The target was a HEPN domain-containing protein from Lactococcus garvieae.

Target sequence: LNIEYSNVEKEFNDILYKYFESQKLQDLIERYLTVGQNQMRVSTALLVLTSAIESYIRYGNGKNPNLQKKLNLIICGAYNKENNVSKIIKDNRDWYIHAEESKERKKLSETDLLPYVIDLQNYLREYILKELGVKDIPEVNKLVRLL

Starting minibinder sequence: MNEKLRRAREELRRLIEELRDEESILLLLSIAINMIRLERIIRDEDSSEEEKRRAVSELLQKIRVLKERYRDDPEKQRAVNRLERAVREIERAI

Co-folded model of the target and the binder:
């Protein structure tokens, strides 16, 4: 067997090593892949993705930022970078968890929510690849303009 | 069995080199993880035939997801098919 290290092969082995170092990263990746591999309602995908994000991200001291801050990190790169996409995702996650409790005017239909969920999947994928140490991550065009 | 495991690893290595878009990396990672688990289970003297067959089935399921992604790309689909065949040879040897 003539297996030699290449830049691609070495990079992939480093990715595997990072994967195995962190049970939390393993869990995050599994949930992300589940959403991409299964047909599900947009609201269900929203809940799986936000739950995965909520479980994974902690401050370095172990304290637990709220979901808004975690989304800010995923979408804009920092906990305190407020943006429209994070806010809409959080408001709709809150509504879909408590579907019978509120007539909150911030709720989006499945159709209107879809581009936000698609973008969240793409932001989370980019974040996961960074956590795995992948180089040269191409950004995917997003459907919703960040404001 | 050792040769069959080697062949499957080689086909996966070739796929990693050919299919490096951002979405395929995570799918290839899932496949590599399941390949590592399968190899560990096959080499474990205490593993049952059922455990070995379950590990192979899980790996084949992940490969099928990748196969569907490249349904419209014959060159890449042929590469995924080579990996699938190598894993089915492992399945038959269990």
């Amino acid at each position: 067997l003539n297996i030699e290290y290449s830049n691609v092969e070495k990079e992939f082995n480093d990715i595997l090593y990072k994967y195995f170092e962190s049970q939390k990263l393993q869990d995050l990746i599994e949930r992300y892949l589940t959403v991409g591999q299964n047909q599900m309602r947009v609201s269900t995908a929203l809940l799986v993705l936000t739950s995965a994000i909520e479980s994974y991200i902690r401050y370095g001291n172990g304290k637990n930022p709220n979901l808004q801050k975690k989304l800010n990190l995923i979408i804009c790169g920092a906990y305190n970078k407020e943006n429209n996409v994070s806010k809409i995702i959080k408001d709709n996650r809150d509504w879909y968890i408590h579907a019978e409790e509120s007539k909150e005017r911030k709720k989006l239909s499945e159709t209107d929510l879809l581009p936000y969920v698609i973008d969240l999947q793409n932001y989370l994928r980019e974040y996961i690849l960074k956590e795995l140490g992948v180089k040269d991550i191409p950004e995917v065009n997003k459907l919703v303009r960040l404001l | 069995m050792n040769e069959k495991l080697r062949r499957a690893r080689e086909e996966l290595r070739r796929l990693i080199e050919e299919l490096r878009d951002e979405e395929s990396i995570l799918l290839l990672l899932s496949i590599a993880i399941n390949m590592i688990r399968l190899e560990r289970i096959i080499r474990d003297e205490d593993s049952s035939e059922e455990e070995k067959r379950r590990a192979v089935s899980e790996l084949l399921q992940k490969i099928r997801v990748l196969k569907e992604r490249y349904r419209d790309d014959p060159e890449k689909q042929r590469a995924v098919n080579r990996l699938e065949r190598a894993v089915r040879e492992i399945e038959r040897a269990i």

All structures and outcomes described here came from computation, and no affinity was measured.

The first variant changed leucine 26 to methionine in the binder's second helix and was predicted to weaken binding. Leu26 had rested against target Tyr32, Ile128 and Leu129, whereas the variant could not be placed reliably. A longer, more flexible side chain may have suited this hydrophobic patch less well, so the starting design remained the incumbent.

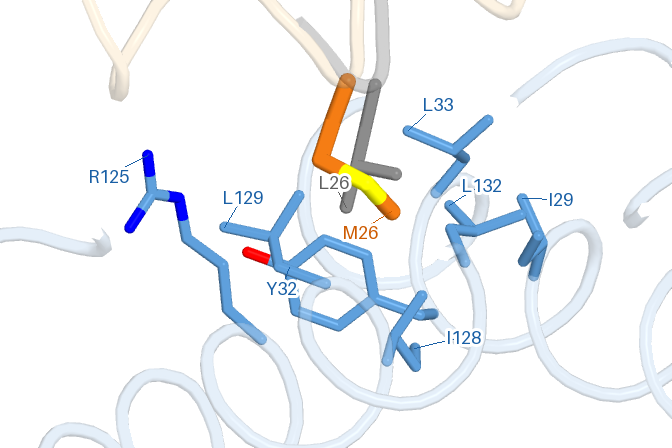
Leucine 26 to methionine is shown near target Tyr32, Ile128 and Leu129, with the old side chain gray, the new one orange and target residues blue. Dashes in these pictures mark polar contacts in a single prediction; the text goes by what most predictions agree on, which may be fewer bonds.

Changing arginine 6 to leucine in the first helix was predicted to leave binding about the same. Neither side chain made a lasting contact with the target, and the substitution was not kept.

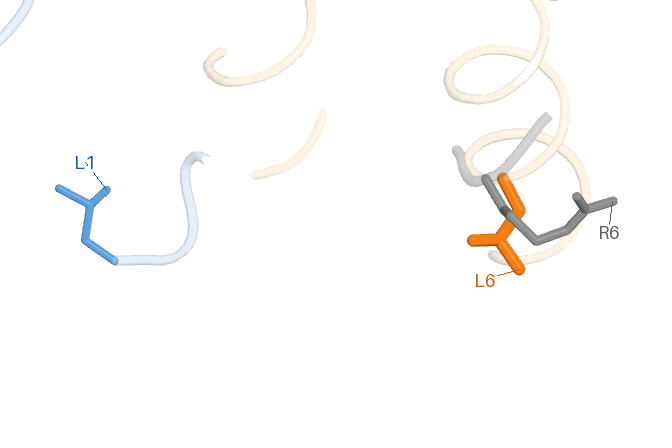
Arginine 6 to leucine is shown with target Leu1.

Together, arginine 13 to histidine, isoleucine 25 to phenylalanine and leucine 26 to phenylalanine were predicted to diminish binding. In the incumbent, Arg13 lay against target Glu9, Ile25 against target Leu129 and Val134, and Leu26 on its hydrophobic patch. No dependable complex emerged for the variant. Two adjacent aromatic rings may have crowded the interface, but the substitutions could not be judged separately.

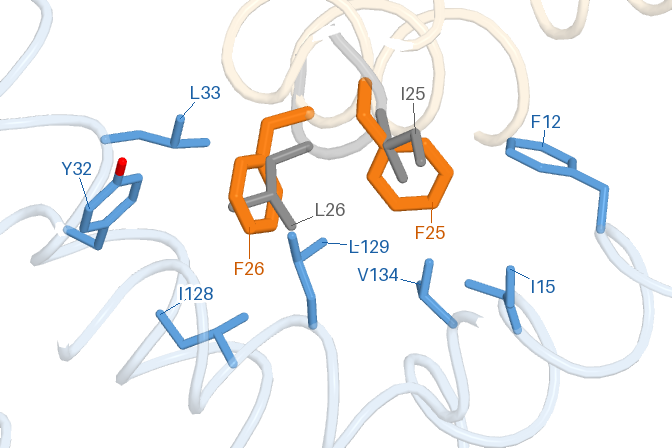
Isoleucine 25 and leucine 26, each changed to phenylalanine, are shown near target Tyr32, Ile128, Leu129 and Val134.

Glutamate 22 to glutamine, in the second helix, was predicted to strengthen binding greatly. Glu22 had touched only target Pro138. Gln22 hydrogen-bonded to target Arg125 and the backbone of Pro138, and packed against Arg125, Leu129, Ile137 and Val140. Binder Glu23 also gained a hydrogen bond to target Tyr32. An amide can both donate and accept hydrogen bonds, and being neutral it probably settled more easily among nonpolar groups. This variant became the incumbent.

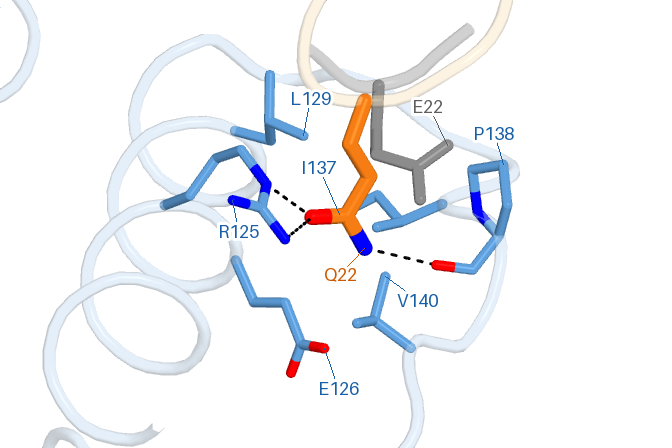
Glutamate 22 to glutamine is shown with target Arg125, Leu129, Ile137, Pro138 and Val140.

A variant combining arginine 13 to asparagine, arginine 20 to tryptophan and glutamine 22 to aspartate was predicted to bind about as well as the incumbent. Asn13 only grazed target Glu9, where Arg13 had reached Tyr5 and Glu9. In the binder's loop, Trp20 traded a salt bridge with target Glu11 for packing on Val8, Glu11, Phe12 and Ile15. Asp22 formed a salt bridge with target Arg125 but lost the backbone hydrogen bond and most of the packing, while binder Glu23 lost its bonds to target Tyr32 and Arg125. Gains and losses may have cancelled, and the incumbent stayed.

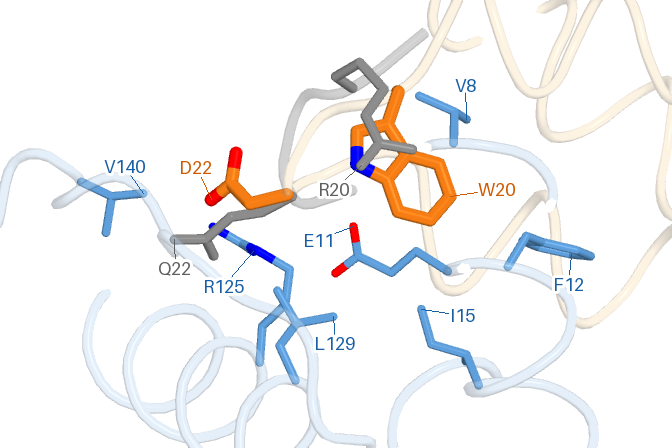
Arginine 20 to tryptophan and glutamine 22 to aspartate are shown with target Glu11, Phe12, Ile15 and Arg125.

Arginine 40 to tryptophan, in the second helix, was predicted to weaken binding severely. Arg40 had no stable contact with the target, and the variant yielded no trustworthy pose, so the contacts did not explain the loss.

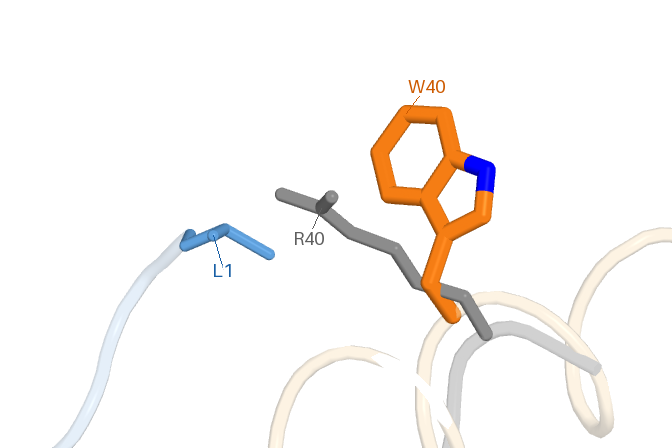
Arginine 40 to tryptophan is shown with target Leu1.

The next variant carried arginine 13 to histidine, glutamine 22 to glutamate and leucine 28 to methionine, and was predicted to diminish binding sharply. His13 hydrogen-bonded to target Glu9 but no longer reached Tyr5, and Met28 lay on target Phe12 as the leucine had. Glu22 made a salt bridge with target Arg125 but lost the bond to the Pro138 backbone, and binder Glu23 lost its bond to target Tyr32. Undoing the earlier gain at position 22 was a plausible cause, although this variant did not isolate it.

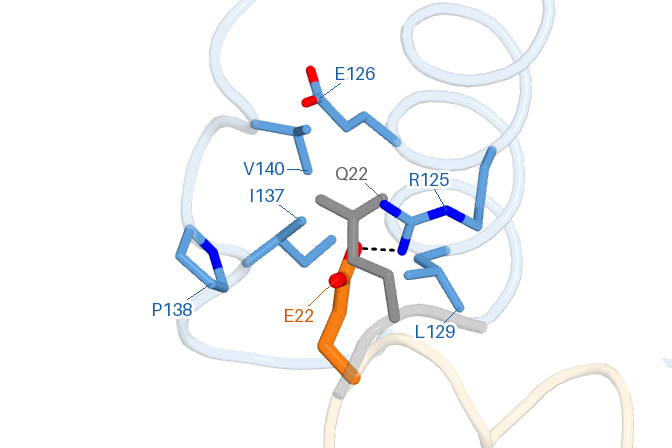
Glutamine 22 to glutamate is shown with target Arg125, Leu129, Ile137 and Pro138.

Shortening arginine 20 to alanine was predicted to weaken binding substantially. The salt bridge with target Glu11 disappeared and the binder shifted, pulling its Arg13 off target Glu9 and its Gln22 from its hydrogen bond with target Arg125. A new salt bridge between binder Lys62 and target Glu30 did not compensate. Because tryptophan had been tolerated here alongside other substitutions, the position seemed to need a side chain that engaged the surface around Glu11, whether by charge or by packing.

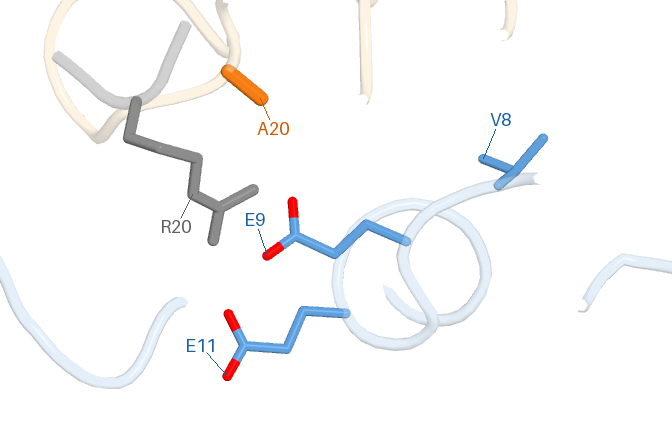
Arginine 20 to alanine is shown with target Val8, Glu9 and Glu11.

Glutamine 22 to isoleucine was predicted to diminish binding by a wide margin. Ile22 packed only on target Ile137 and Pro138 and could make neither of the glutamine's hydrogen bonds. The links from binder Arg20 to target Glu11 and from binder Glu23 to target Tyr32 were also lost. Hydrophobic contact alone appeared insufficient at this site.

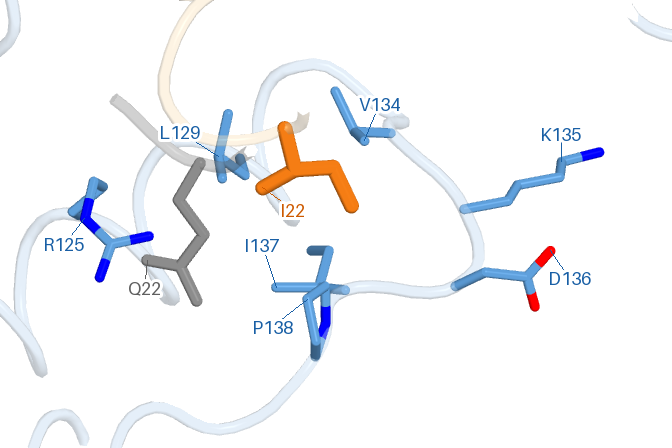
Glutamine 22 to isoleucine is shown with target Arg125, Leu129, Ile137 and Pro138.

Enlarging leucine 29 to phenylalanine, in the second helix, was predicted to weaken binding markedly. Leu29 had nestled among target Ile15, Leu16, Tyr19 and Leu132, and the variant found no convincing position on the target. The rigid ring was probably too large for that pocket.

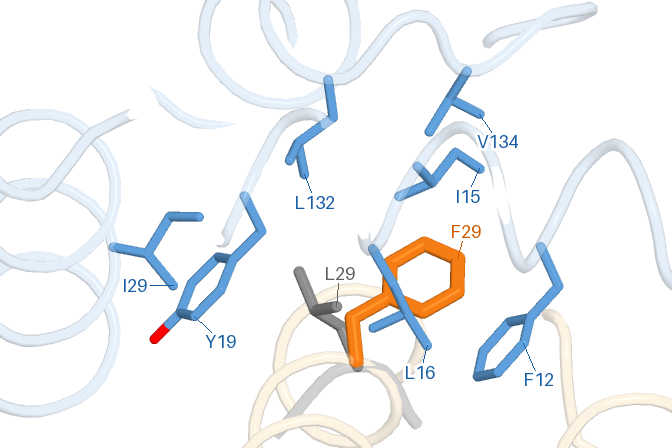
Leucine 29 to phenylalanine is shown with target Ile15, Leu16, Tyr19 and Leu132.

Glutamate 58 to arginine, in the third helix, was predicted to boost binding. Neither residue touched the target consistently, so direct contacts offered no explanation, although the charge reversal might have had a longer-range effect. The variant became the incumbent, carrying Gln22 and Arg58.

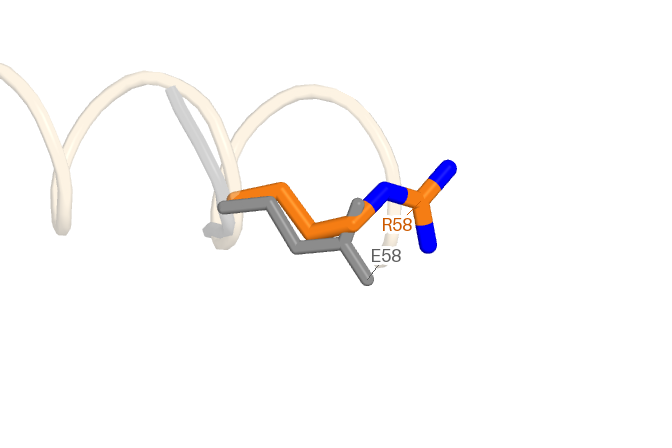
Glutamate 58 to arginine is shown, with no target residue near enough to be drawn.

On its own, leucine 28 to methionine was predicted to make little difference to binding. Both side chains in this second-helix position rested on target Phe12, and leucine was retained. The result suggested that Met28 had not driven the loss in the earlier triple variant.

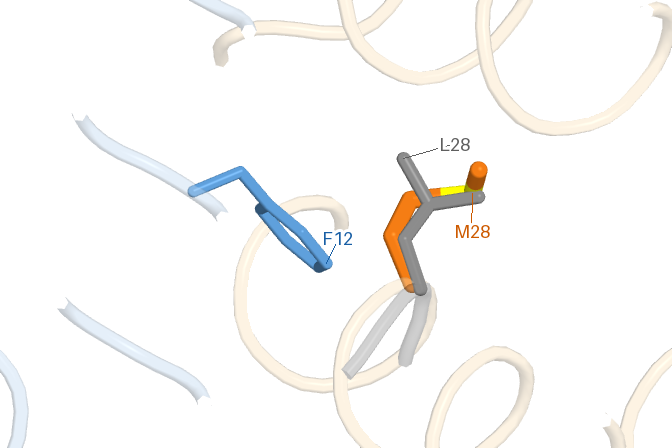
Leucine 28 to methionine is shown with target Phe12.

Trimming leucine 29 to alanine was predicted to diminish binding. Of the leucine's contacts with target Phe12, Ile15, Leu16, Tyr19 and Leu132, only that with Tyr19 survived. Binder Leu27, Ser30 and Ala32 picked up contacts with target Leu33, Glu30 and Leu16, respectively, without making up the difference. Taken with the phenylalanine variant, this pointed to a pocket best filled by a medium-sized aliphatic side chain.

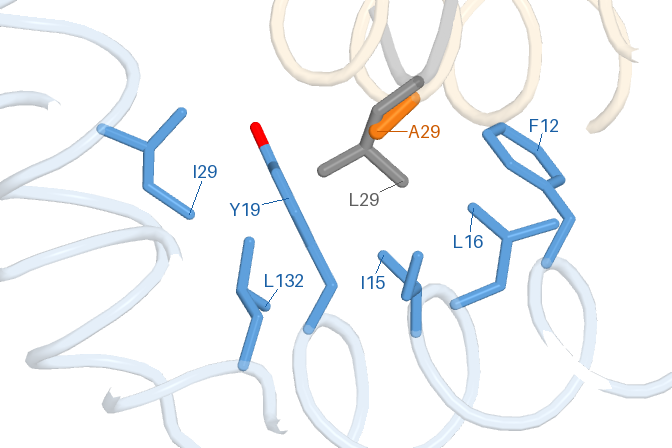
Leucine 29 to alanine is shown with target Phe12, Ile15, Leu16, Tyr19 and Leu132.

The combination of isoleucine 16 to histidine, arginine 20 to lysine and alanine 32 to serine was predicted to weaken binding. His16 and Ser32 still touched target Phe12, but placed more polar groups against its ring. Lys20 kept the positive charge yet lost the salt bridge with target Glu11, merely brushing Pro138. Binder Ile36 also came away from target Phe20. Any of these changes could have contributed.

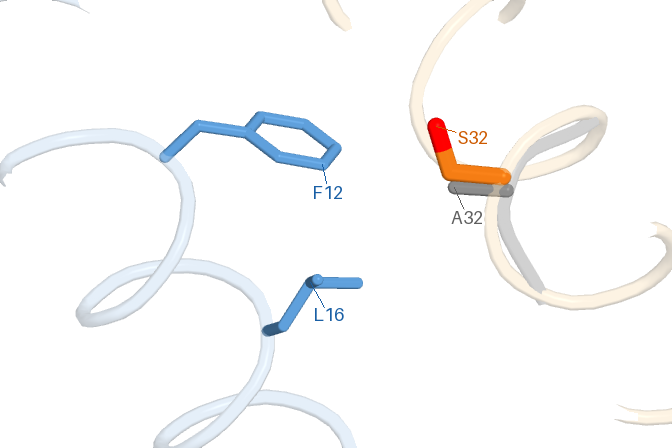
Alanine 32 to serine is shown with target Phe12 and Leu16.

Serine 30 to arginine, in the second helix, was predicted to leave binding essentially unchanged. Ser30 had scarcely reached target Leu33, whereas Arg30 packed on it and hydrogen-bonded to Gln37. The loss of contact between binder Ile36 and target Phe20 may have offset these additions, and the substitution was not carried forward.

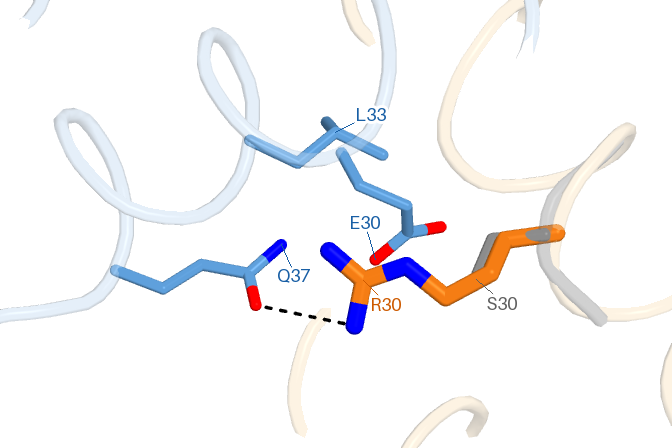
Serine 30 to arginine is shown with target Glu30, Leu33 and Gln37.

Introduced together, isoleucine 16 to tyrosine, isoleucine 33 to leucine and isoleucine 36 to lysine were predicted to strengthen binding. In the first helix, Tyr16 kept the contact with target Phe12, extended to Val8 and hydrogen-bonded to Glu11, a pairing of ring and hydroxyl that plausibly suited this mixed surface. In the second, Leu33 added target Gln26 to its contacts with Tyr19 and Phe20, and Lys36 stayed on Phe20. Binder Leu12 and Arg13 also met target Phe12, although Gln22 and Leu29 lost target Val140 and Leu16, respectively. No single substitution could be credited, and all three entered the incumbent.

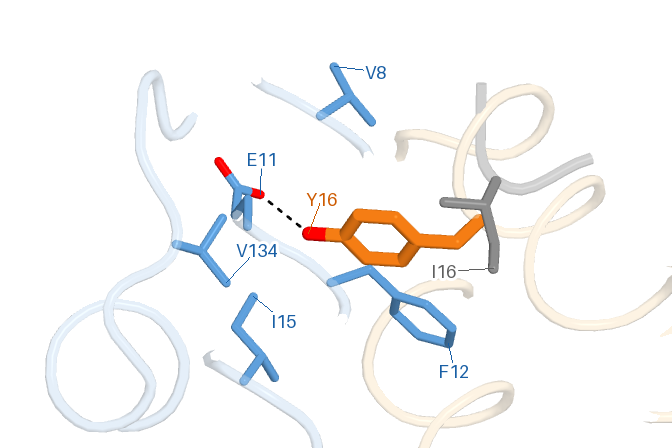
Isoleucine 16 to tyrosine is shown with target Val8, Glu11 and Phe12.

Leucine 26 to phenylalanine, made alone, was predicted to diminish binding. Phe26 kept the leucine's contacts with target Ile29, Tyr32, Arg125, Ile128 and Leu129 and added Leu33 and Leu132. However, binder Glu23 no longer packed on target Tyr32, and binder Ile25 left target Leu129 and Val134. The ring apparently gained contacts at its neighbors' expense, and as with methionine, leucine seemed the better fit.

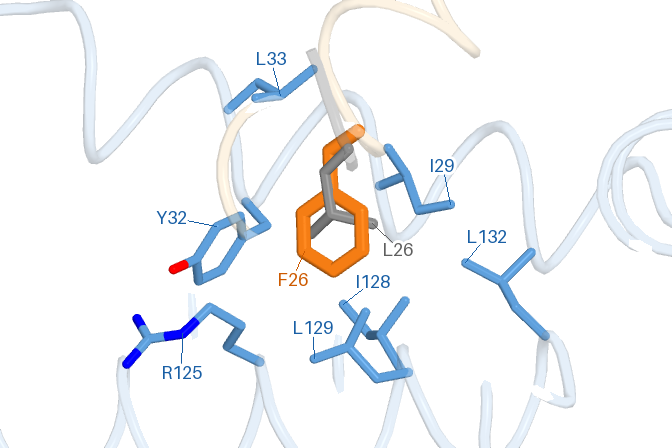
Leucine 26 to phenylalanine is shown with target Ile29, Tyr32, Leu33, Ile128, Leu129 and Leu132.

The best design overall therefore carried Tyr16, Gln22, Leu33, Lys36 and Arg58. It had a confidently modelled interface and was predicted to bind far more strongly than the starting design.

Final minibinder sequence: MNEKLRRAREELRRLYEELRDQESILLLLSIALNMKRLERIIRDEDSSEEEKRRAVSRLLQKIRVLKERYRDDPEKQRAVNRLERAVREIERAI

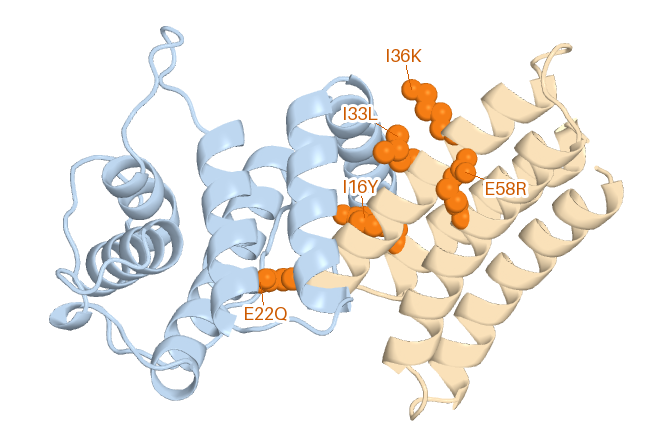
The final complex is shown with the target pale blue, the binder pale orange and the side chains that differ from the start as orange spheres.

Overall, the predictions favored a binder whose second helix laid close-fitting aliphatic side chains on the target's hydrophobic surface, with polar anchors nearby. Leucine was preferred at binder position 26, against target Tyr32, Ile128 and Leu129, and at position 29, against target Ile15, Tyr19 and Leu132. Glutamine was favored at position 22, where it joined target Arg125 to the Pro138 backbone. Position 20 called for a side chain able to engage the area around target Glu11, as arginine did. Tyr16 beside target Phe12, with Leu33 and Lys36 on target Phe20, was favored as a set, and Arg58 helped without an evident contact. The predictions argued against phenylalanine at binder positions 26 and 29, methionine at 26, alanine at 20 and 29, glutamate or isoleucine at 22, and tryptophan at 40. Added contacts brought no predicted benefit when they came with losses around Ile25 or Ile36 of the binder.